# Editing an antibody Fv against a Gammaproteobacteria orphan protein

The target is an orphan protein from Gammaproteobacteria, possibly a single domain of it.

Target sequence: MNNIELSESGNKLAEEIDRLACDYHIKSDQHEILKWEASILWAKSKDLIEDCGLLETLKDSTLLSKWGSYLVKEIPEVAIKVEEFHQHYNRIKSR

Starting Fv, numbered sequentially along each chain: VH: QVQLQESGPGLVKPSETLSLTCTVSGGSISSYYWTWIRQPPGKGLEWIGYIYNSEDTSYNPSLKSRVTISVDTSKSQFSLKLSSVTAADTAVYYCATSLGGHPLGKHALGVWGHGTTVTVSS VL: DIQMTQSPSSVSASVGDRVTITCRASQGFNFKLAWYQQKPGKAPKLLIYAADILQSGVPSRFSGSGSGTDFTLTISSLQPEDFATYYCQQSSNGVWTFGQGTKVEIK

Here is the predicted structure of the unmutated complex.
């Protein structure tokens, strides 16, 4: 899967997750984590094409671990899909 | 350095409205959780509510029908109104705000005012 | 609403003791739990946020752990200045809740 294909996959997944967030109350933790994850997917998909980098908060390992653990616990089917994308992204960006 | 100071009357009559103001200095009222907390004498902390982004409020369900929190950005102040007070509303009232910048700390109350005592008595 | 129950309600301990305070939630939530210290006549002071992250300026003898429904504050070696009441606070789902407090008394 090349950068263009992975970027389009990331954008499509972000759109699905953003729509799913609307099934939850706006103040709920499920709404918050889904919006957060969609924003990460959009940022990484853009970076795959534009090589523009990521905000420092998106590279904070503590922040990512706590959000990721919650997503795995609460919405495991989404967690699986986003993990696959992030692994592919990391392989491309590792060098 | 953000600093908070509560102000308002220390004595309120039953059935009236308690009105407090928190003045914010050393920063602006913006994307923080501007929060009111109270502590009855000898008792624990009770969350009253917050206002976020000047309009997004959340209140303690047990107080919700009597509470209004609002912001005056031009004065760098936020306020608490608690209607129909009784002796049970006698407490030290604190204003507090969340940590800025870090998403993991955005709901943690890192800055507190000194507290103001409000007594509800006839 | 998520109810937070602290235990014990109070503890008497000697300087140098390890003190453990627990907070139990009525239903599971995420990592959004904070711990506060309050000394008599003073406003609360934030110690720990996000369950286990130490606030800047707080001594390293304080630590937090836990997830879901069970959270713990530990003071590894109690000091005389640690005499205080401790509160947990959850901030999930738009409605925040404090625990009822744990009073730590120095023998």
């Amino acid at each position: 899967m090349n950068n263009i294909e992975l970027s389009e996959s990331g954008n499509k997944l972000a759109e699905e997750i953003d729509r799913l967030a609307c099934d939850y109350h706006i103040k709920s933790d499920q709404h918050e984590i889904l919006k957060w994850e969609a924003s990460i997917l959009w940022a990484k998909s853009k970076d795959l094409i534009e090589d523009c980098g990521l905000l420092e908060t998106l590279k904070d390992s503590t922040l990512l671990s706590k959000w990721g653990s919650y997503l795995v616990k609460e919405i495991p089917e989404v967690a699986i899909k986003v993990e696959e994308f992030h692994q592919h992204y990391n392989r491309i960006k590792s060098r | 350095q953000v600093q908070l100071q509560e102000s308002g009357p220390g004595l309120v009559k039953p059935s009236e409205t308690l009105s407090l103001t928190c003045t914010v200095s050393g920063g602006s009222i913006s994307s923080y959780y501007w929060t009111w907390i109270r502590q009855p004498p000898g008792k624990g902390l009770e969350w009253i509510g917050y206002i976020y982004n000047s309009e997004d409020t959340s209140y303690n369900p047990s107080l919700k029908s009597r509470v209004t929190i609002s912001v005056d950005t031009s004065k760098s102040q936020f306020s608490l109104k608690l209607s129909s007070v009784t002796a049970a509303d006698t407490a030290v009232y604190y204003c507090a705000t969340s940590l800025g910048g870090h998403p993991l700390g955005k709901h943690a109350l890192g800055v507190w005012g000194h507290g103001t005592t409000v007594t509800v008595s006839s | 609403d998520i109810q937070m129950t602290q235990s014990p309600s109070s503890v008497s301990a000697s300087v140098g003791d390890r003190v453990t305070i627990t907070c139990r939630a009525s239903q599971g939530f995420n990592f959004k739990l904070a711990w506060y210290q309050q000394k008599p006549g003073k406003a609360p002071k934030l110690l720990i946020y996000a369950a286990d992250i130490l606030q800047s300026g707080v001594p390293s003898r304080f630590s937090g752990s836990g997830s879901g429904t069970d959270f713990t504050l530990t003071i590894s070696s109690l000091q005389p200045e640690d005499f205080a009441t401790y509160y947990c606070q959850q901030s999930s789902n738009g409605v925040w809740t404090f625990g009822q407090g744990t009073k730590v008394e120095i023998k």

All structures and binding outcomes here are computed, and none is measured.

## Step 1: heavy-chain Phe104 and Arg106, light-chain Tyr96

With phenylalanine in place of heavy-chain Leu104, arginine in place of heavy-chain Lys106 and tyrosine in place of light-chain Trp96, the predicted effect is affinity-enhancing. This variant becomes the current lead.

The pose shifts. In CDR-H3, Leu104 packs against target Thr62, Leu63 and Lys66, whereas Phe104 meets Ile33, Lys66, Trp67 and Tyr70, a partly aromatic surface that plausibly suits a ring. Arg106 retains the salt bridge to target Glu32 and adds packing. Light-chain position 96 has no steady contact either way. No edit can be credited alone.

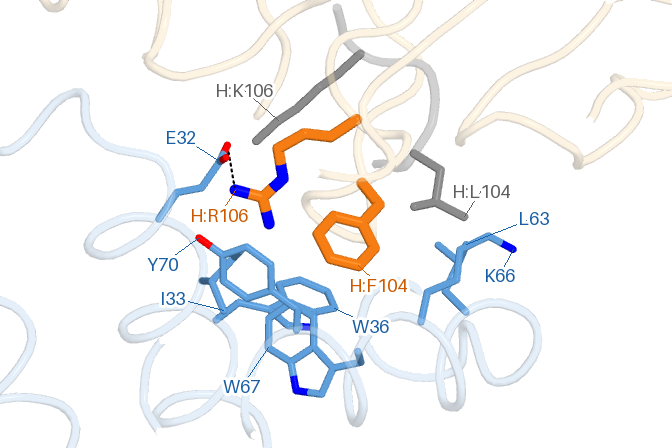
Heavy-chain Phe104 and Arg106 near target Glu32, Trp67 and Tyr70, with old side chains gray, new ones orange and target residues blue. In every panel, a dashed line is a polar contact in that particular model; the text follows the consensus of the predictions, so the two can differ.

## Step 2: heavy-chain Asn57, Asn102 and Pro106

If the heavy chain takes asparagine in place of Thr57, asparagine in place of His102 and proline in place of Arg106, binding is likely to be poorer. The lead stands.

Position 57, in CDR-H2, keeps its backbone hydrogen bond to target Lys27. His102 lies against target Trp36, Leu63 and Trp67, but Asn102 packs only on target Thr57, and proline cannot form the Glu32 salt bridge. Either loss could explain the decline.

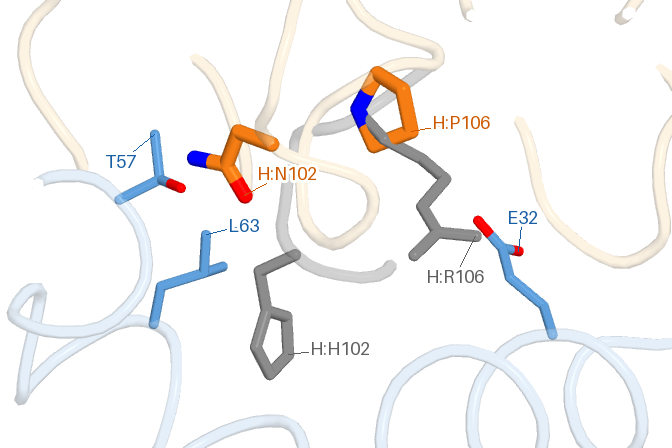
Heavy-chain Asn102 and Pro106 near target Glu32, Thr57 and Leu63, with the old binder laid onto the new pose.

## Step 3: light-chain Tyr31 and Trp49

Carrying tyrosine in place of light-chain Phe31 and tryptophan in place of light-chain Tyr49, the modelled complex appears more stable than the current lead. Both edits are kept.

Position 31, in CDR-L1, packs against target Lys66 with either ring. Framework residue 49 previously has no steady contact, but tryptophan reaches target Leu63. This added hydrophobic contact may help, though it is not tested separately.

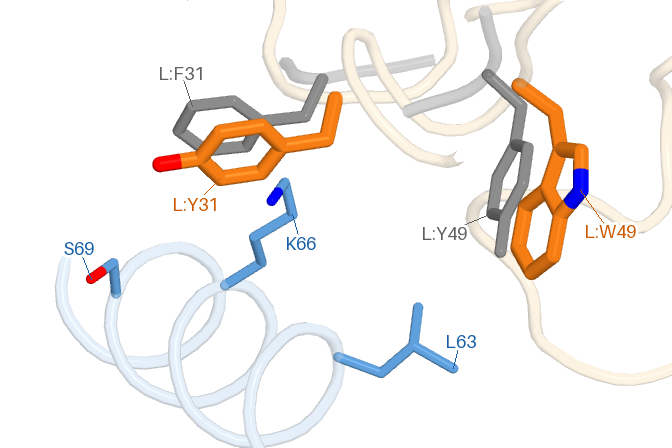
Light-chain Tyr31 and Trp49 near target Leu63, Lys66 and Ser69.

## Step 4: heavy-chain Gln57 and Arg103, light-chain Asn31

With glutamine in place of heavy-chain Thr57, arginine in place of heavy-chain Pro103 and asparagine in place of light-chain Tyr31, the predicted effect is strongly affinity-reducing. The lead is unchanged.

No reliable pose emerges, so the new contacts are unknown. In the lead, Pro103 nestles against target Glu32, Trp36 and Trp67, where a long, flexible arginine may fit badly. The ring that covers target Lys66 from position 31 also disappears.

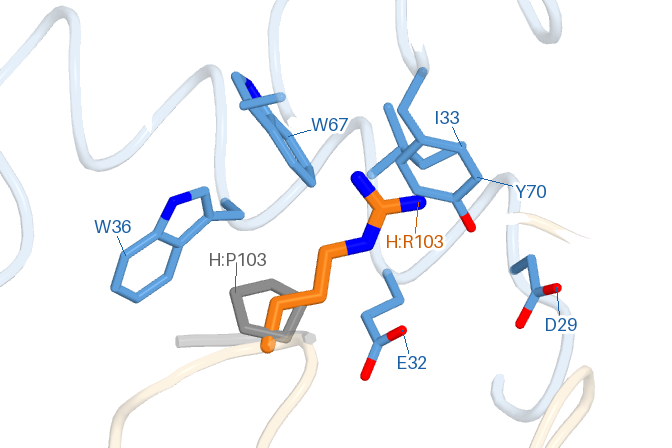
Heavy-chain Arg103, laid onto the earlier pose, near target Glu32, Trp36 and Trp67.

## Step 5: heavy-chain Arg56, Leu101 and Ile104

If the heavy chain takes arginine in place of Asp56, leucine in place of Gly101 and isoleucine in place of Phe104, binding is likely to be much poorer. The edits are dropped.

The complex cannot be placed with confidence. Arginine puts a like charge where Asp56 pairs with target Lys27, isoleucine removes the ring beside target Trp67 and Tyr70, and leucine adds bulk where glycine grazes target Trp36. Any could contribute.

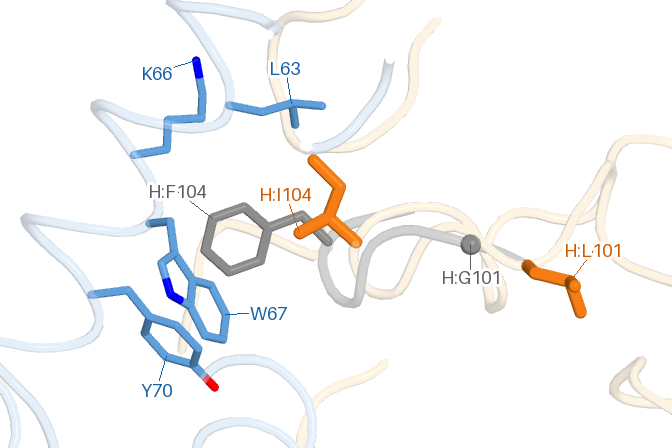
Heavy-chain Ile104 and Leu101, laid onto the earlier pose, with target Lys66, Trp67 and Tyr70.

## Step 6: light-chain Thr94

Carrying threonine in place of light-chain Gly94, the modelled complex appears far less stable than the current lead, which is retained.

Glycine in CDR-L3 only brushes target Lys27. Threonine packs against it, but neighboring light-chain Asn93 loses its packing on target Asp29 and a hydrogen bond to that residue's backbone. A branched side chain probably distorts this loop.

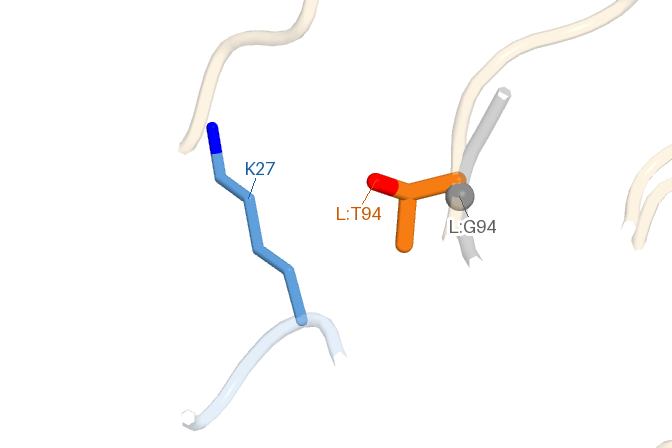
Light-chain Thr94 beside target Lys27.

## Step 7: heavy-chain Pro56, Leu101 and His106

With proline in place of heavy-chain Asp56, leucine in place of Gly101 and histidine in place of Arg106, the predicted effect is affinity-reducing. The lead stays.

Pro56 trades the salt bridge with target Lys27 for a backbone hydrogen bond. The shorter, mostly neutral His106 scarcely reaches target Glu32, and Leu101 only grazes target Trp36 and Thr57. Losing two charge pairs is a plausible cause.

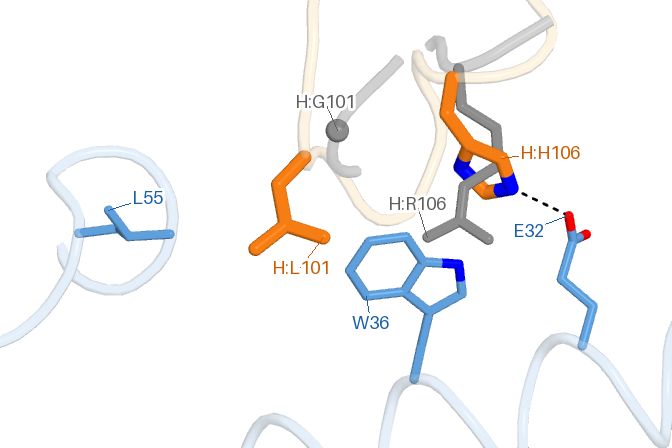
Heavy-chain His106 and Leu101 near target Glu32, Trp36 and Leu55.

## Step 8: heavy-chain Leu101, light-chain Met52

If leucine is put in place of heavy-chain Gly101 and methionine in place of light-chain Asp52, binding is likely to be much poorer. Neither edit is kept.

The prediction yields no dependable pose. Asp52, in CDR-L2, forms a salt bridge with target Lys66 that uncharged methionine cannot supply. Leu101 may share the blame, since it features in three unfavorable variants but never alone.

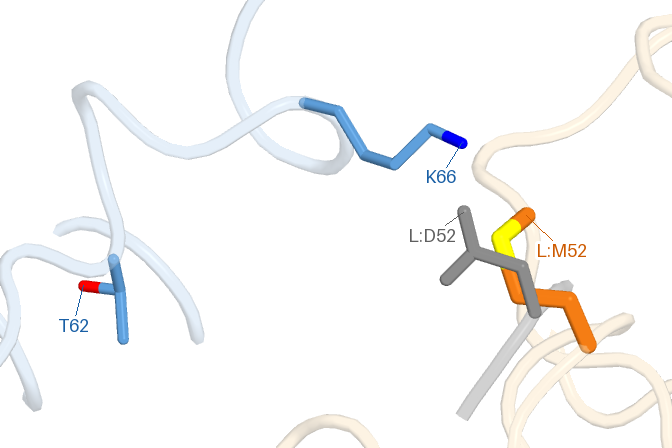
Light-chain Met52 near target Thr62 and Lys66.

## Step 9: heavy-chain Phe103, Tyr104 and Tyr106

Carrying phenylalanine in place of heavy-chain Pro103, tyrosine in place of Phe104 and tyrosine in place of Arg106, the modelled complex appears far less stable. The current lead holds.

The binder moves. Phe103 retains target Trp36 but leaves Glu32 and Trp67, Tyr104 abandons its aromatic partners for target Lys35, and Tyr106 exchanges the Glu32 salt bridge for packing on target Leu63. Together, these rings seem too bulky for the earlier fit.

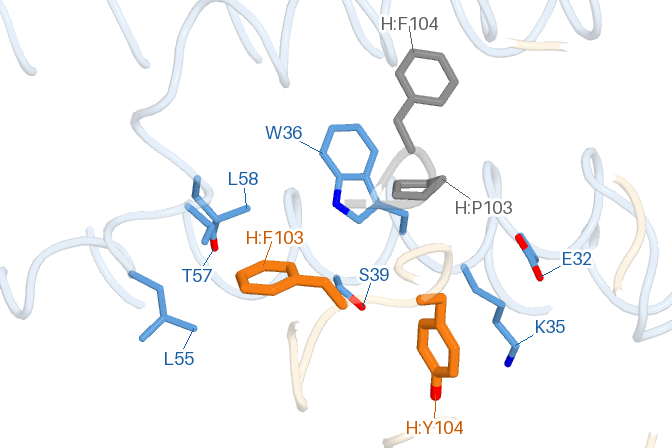
Heavy-chain Phe103 and Tyr104 near target Lys35, Trp36 and Leu58, with the old binder laid onto the new pose.

## Step 10: heavy-chain Ile58

For isoleucine in place of heavy-chain Ser58, the predicted effect is strongly affinity-reducing, and the edit is discarded.

Both residues pack against target Lys27, but with isoleucine the salt bridge from heavy-chain Asp56 to that lysine disappears. Hydrophobic bulk in CDR-H2 may crowd this charged site.

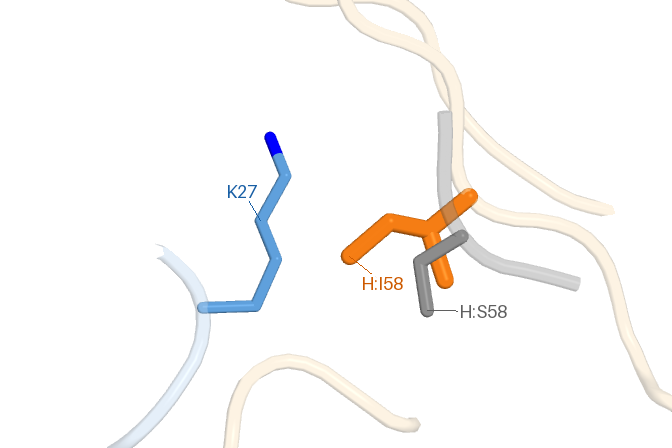
Heavy-chain Ile58 beside target Lys27.

## Step 11: heavy-chain Pro104

If proline is put in place of heavy-chain Phe104, binding is likely to be much poorer. The lead keeps phenylalanine.

Phenylalanine spans target Lys66, Trp67 and Tyr70, while proline touches only Leu63 and Trp67. Heavy-chain His102 also loses target Trp67. Proline probably leaves the patch underfilled and constrains the loop.

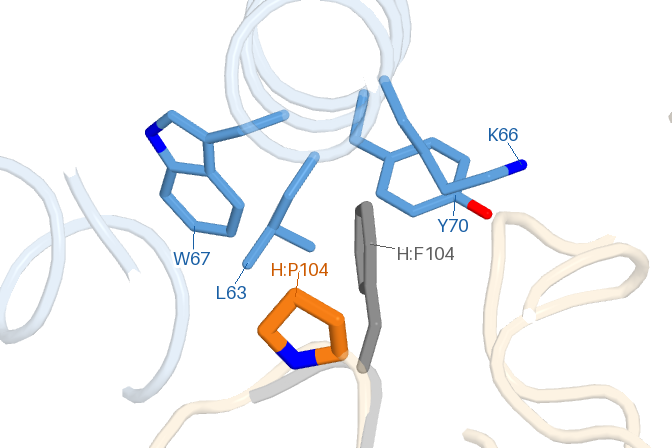
Heavy-chain Pro104 near target Leu63, Lys66, Trp67 and Tyr70.

## Step 12: heavy-chain His57 and Tyr104, light-chain Asn32

Carrying histidine in place of heavy-chain Thr57, tyrosine in place of heavy-chain Phe104 and asparagine in place of light-chain Lys32, the modelled complex appears far less stable. The lead is unchanged.

His57 preserves the backbone bond to target Lys27, but Tyr104 loses target Trp67 and Tyr70. Lys32 forms salt bridges with target Asp29 and Glu32, whereas asparagine offers only a hydrogen bond to Asp29. Heavy-chain Arg106 loses its bridge too, so weaker charge pairing likely contributes.

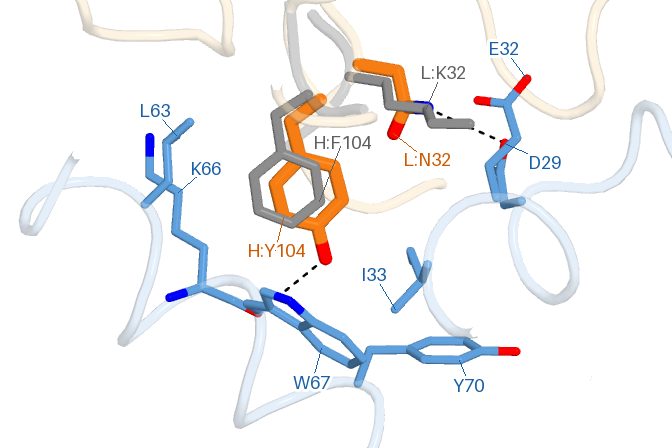
Heavy-chain Tyr104 and light-chain Asn32 near target Asp29, Glu32, Trp67 and Tyr70.

## Step 13: heavy-chain Tyr102

For tyrosine in place of heavy-chain His102, the predicted effect is strongly affinity-reducing. Histidine stays.

This edit alone leaves the model without a trustworthy pose. Histidine sits among target Trp36, Leu63 and Trp67, a space that may be too tight for tyrosine.

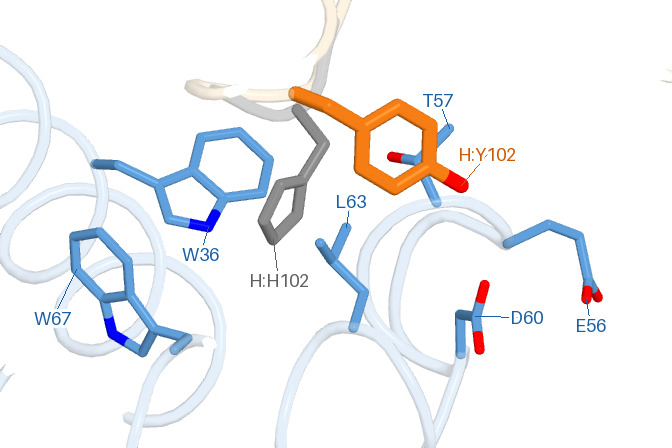
Heavy-chain Tyr102 near target Trp36, Leu63 and Trp67.

## Step 14: heavy-chain Pro101, light-chain Glu30 and Ile95

If proline is put in place of heavy-chain Gly101, glutamate in place of light-chain Asn30 and isoleucine in place of light-chain Val95, binding is likely to be better. This variant becomes the current lead.

Pro101 packs against target Trp36, which glycine only grazes. Glu30, in CDR-L1, keeps asparagine's contact with target Tyr70 and adds a salt bridge to Lys73. Position 95 stays out of steady contact, while light-chain Gly94 gains a backbone hydrogen bond to target Lys27. The new charge pair is a plausible, unisolated contributor.

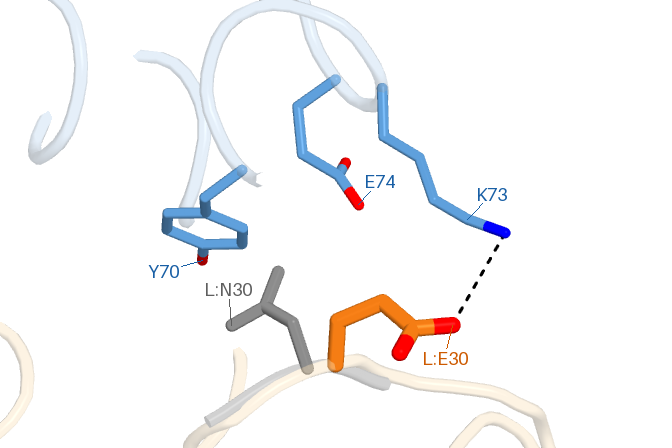
Light-chain Glu30 near target Tyr70, Lys73 and Glu74.

## Step 15: heavy-chain Glu101

Carrying glutamate in place of heavy-chain Pro101, the modelled complex appears more stable than the current lead, and replaces it.

Glutamate gives up proline's packing on target Trp36 and only brushes Trp36 and Leu55. The contacts do not explain the gain.

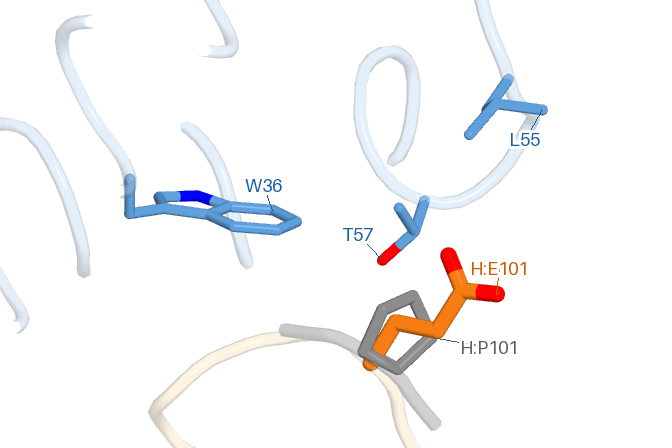
Heavy-chain Glu101 near target Trp36, Leu55 and Thr57.

## Step 16: heavy-chain Asn106, light-chain Met93

With asparagine in place of heavy-chain Arg106 and methionine in place of light-chain Asn93, the predicted effect is strongly affinity-reducing. The lead stands.

Asn106 cannot sustain the salt bridge to target Glu32. Met93 still packs on target Ser28 but loses both of asparagine's hydrogen bonds to Asp29. Heavy-chain Asp56 regains its bridge to target Lys27, apparently without offsetting these polar losses.

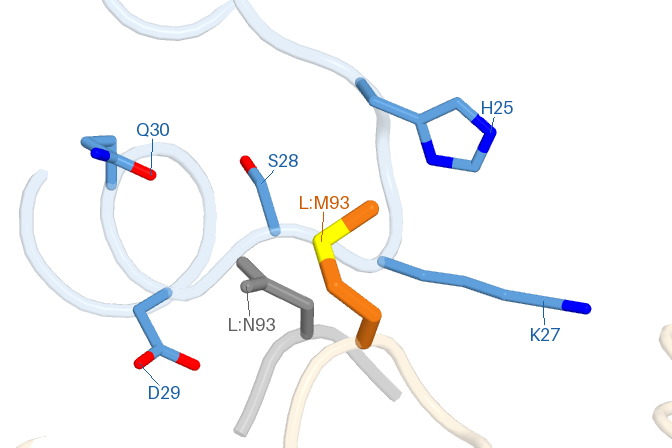
Light-chain Met93 near target Lys27, Ser28 and Asp29.

## Step 17: heavy-chain Gly33, light-chain Gln91 and Ile94

If glycine is put in place of heavy-chain Tyr33, glutamine in place of light-chain Ser91 and isoleucine in place of light-chain Gly94, binding is likely to be poorer. The edits are dropped.

Position 33, in CDR-H1, loses a faint contact with target Glu32, and position 91 remains marginal to target Asp29. Ile94 packs on target Lys27 but forfeits glycine's backbone hydrogen bond, consistent with the poor tolerance of threonine there.

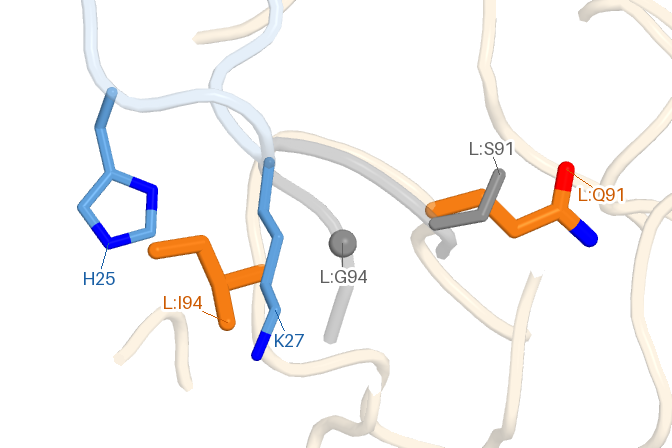
Light-chain Ile94 and Gln91 near target His25 and Lys27.

## The final design

The best design comes from step 15, with a confidently modelled interface and far better predicted binding than the start. It carries heavy-chain Glu101, Phe104 and Arg106, and light-chain Glu30, Tyr31, Trp49, Ile95 and Tyr96.

Final sequence: VH: QVQLQESGPGLVKPSETLSLTCTVSGGSISSYYWTWIRQPPGKGLEWIGYIYNSEDTSYNPSLKSRVTISVDTSKSQFSLKLSSVTAADTAVYYCATSLGEHPFGRHALGVWGHGTTVTVSS VL: DIQMTQSPSSVSASVGDRVTITCRASQGFEYKLAWYQQKPGKAPKLLIWAADILQSGVPSRFSGSGSGTDFTLTISSLQPEDFATYYCQQSSNGIYTFGQGTKVEIK

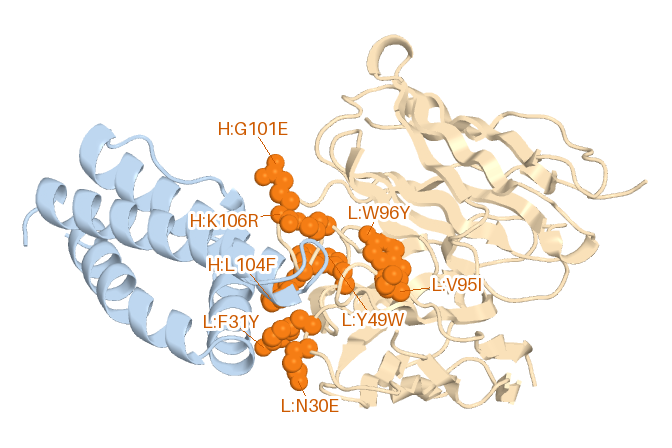
The final complex, with the target pale blue, the binder pale orange and side chains that differ from the start as orange spheres.

## What the target wants

The predictions favor a closely fitted CDR-H3 on the helical patch of target Trp36, Leu63, Trp67 and Tyr70. That means a compact histidine ring at heavy-chain 102, proline at 103 and phenylalanine at 104, with light-chain Tyr31 and Trp49 alongside.

Around this patch they favor complementary charges, although most of these are tested only in combination. Heavy-chain Arg106 and light-chain Lys32 meet target Glu32, and Lys32 also pairs with Asp29. Light-chain Asp52 and Glu30 meet target Lys66 and Lys73, respectively. From target Lys27 to Asp29, the preference is for hydrogen bonds and small side chains, supplied by light-chain Asn93 and Gly94 and heavy-chain Thr57 and Ser58.

The predictions disfavor branched bulk beside target Lys27, tyrosine at heavy-chain 102, proline at heavy-chain 104, and variants that remove the final design's salt bridges.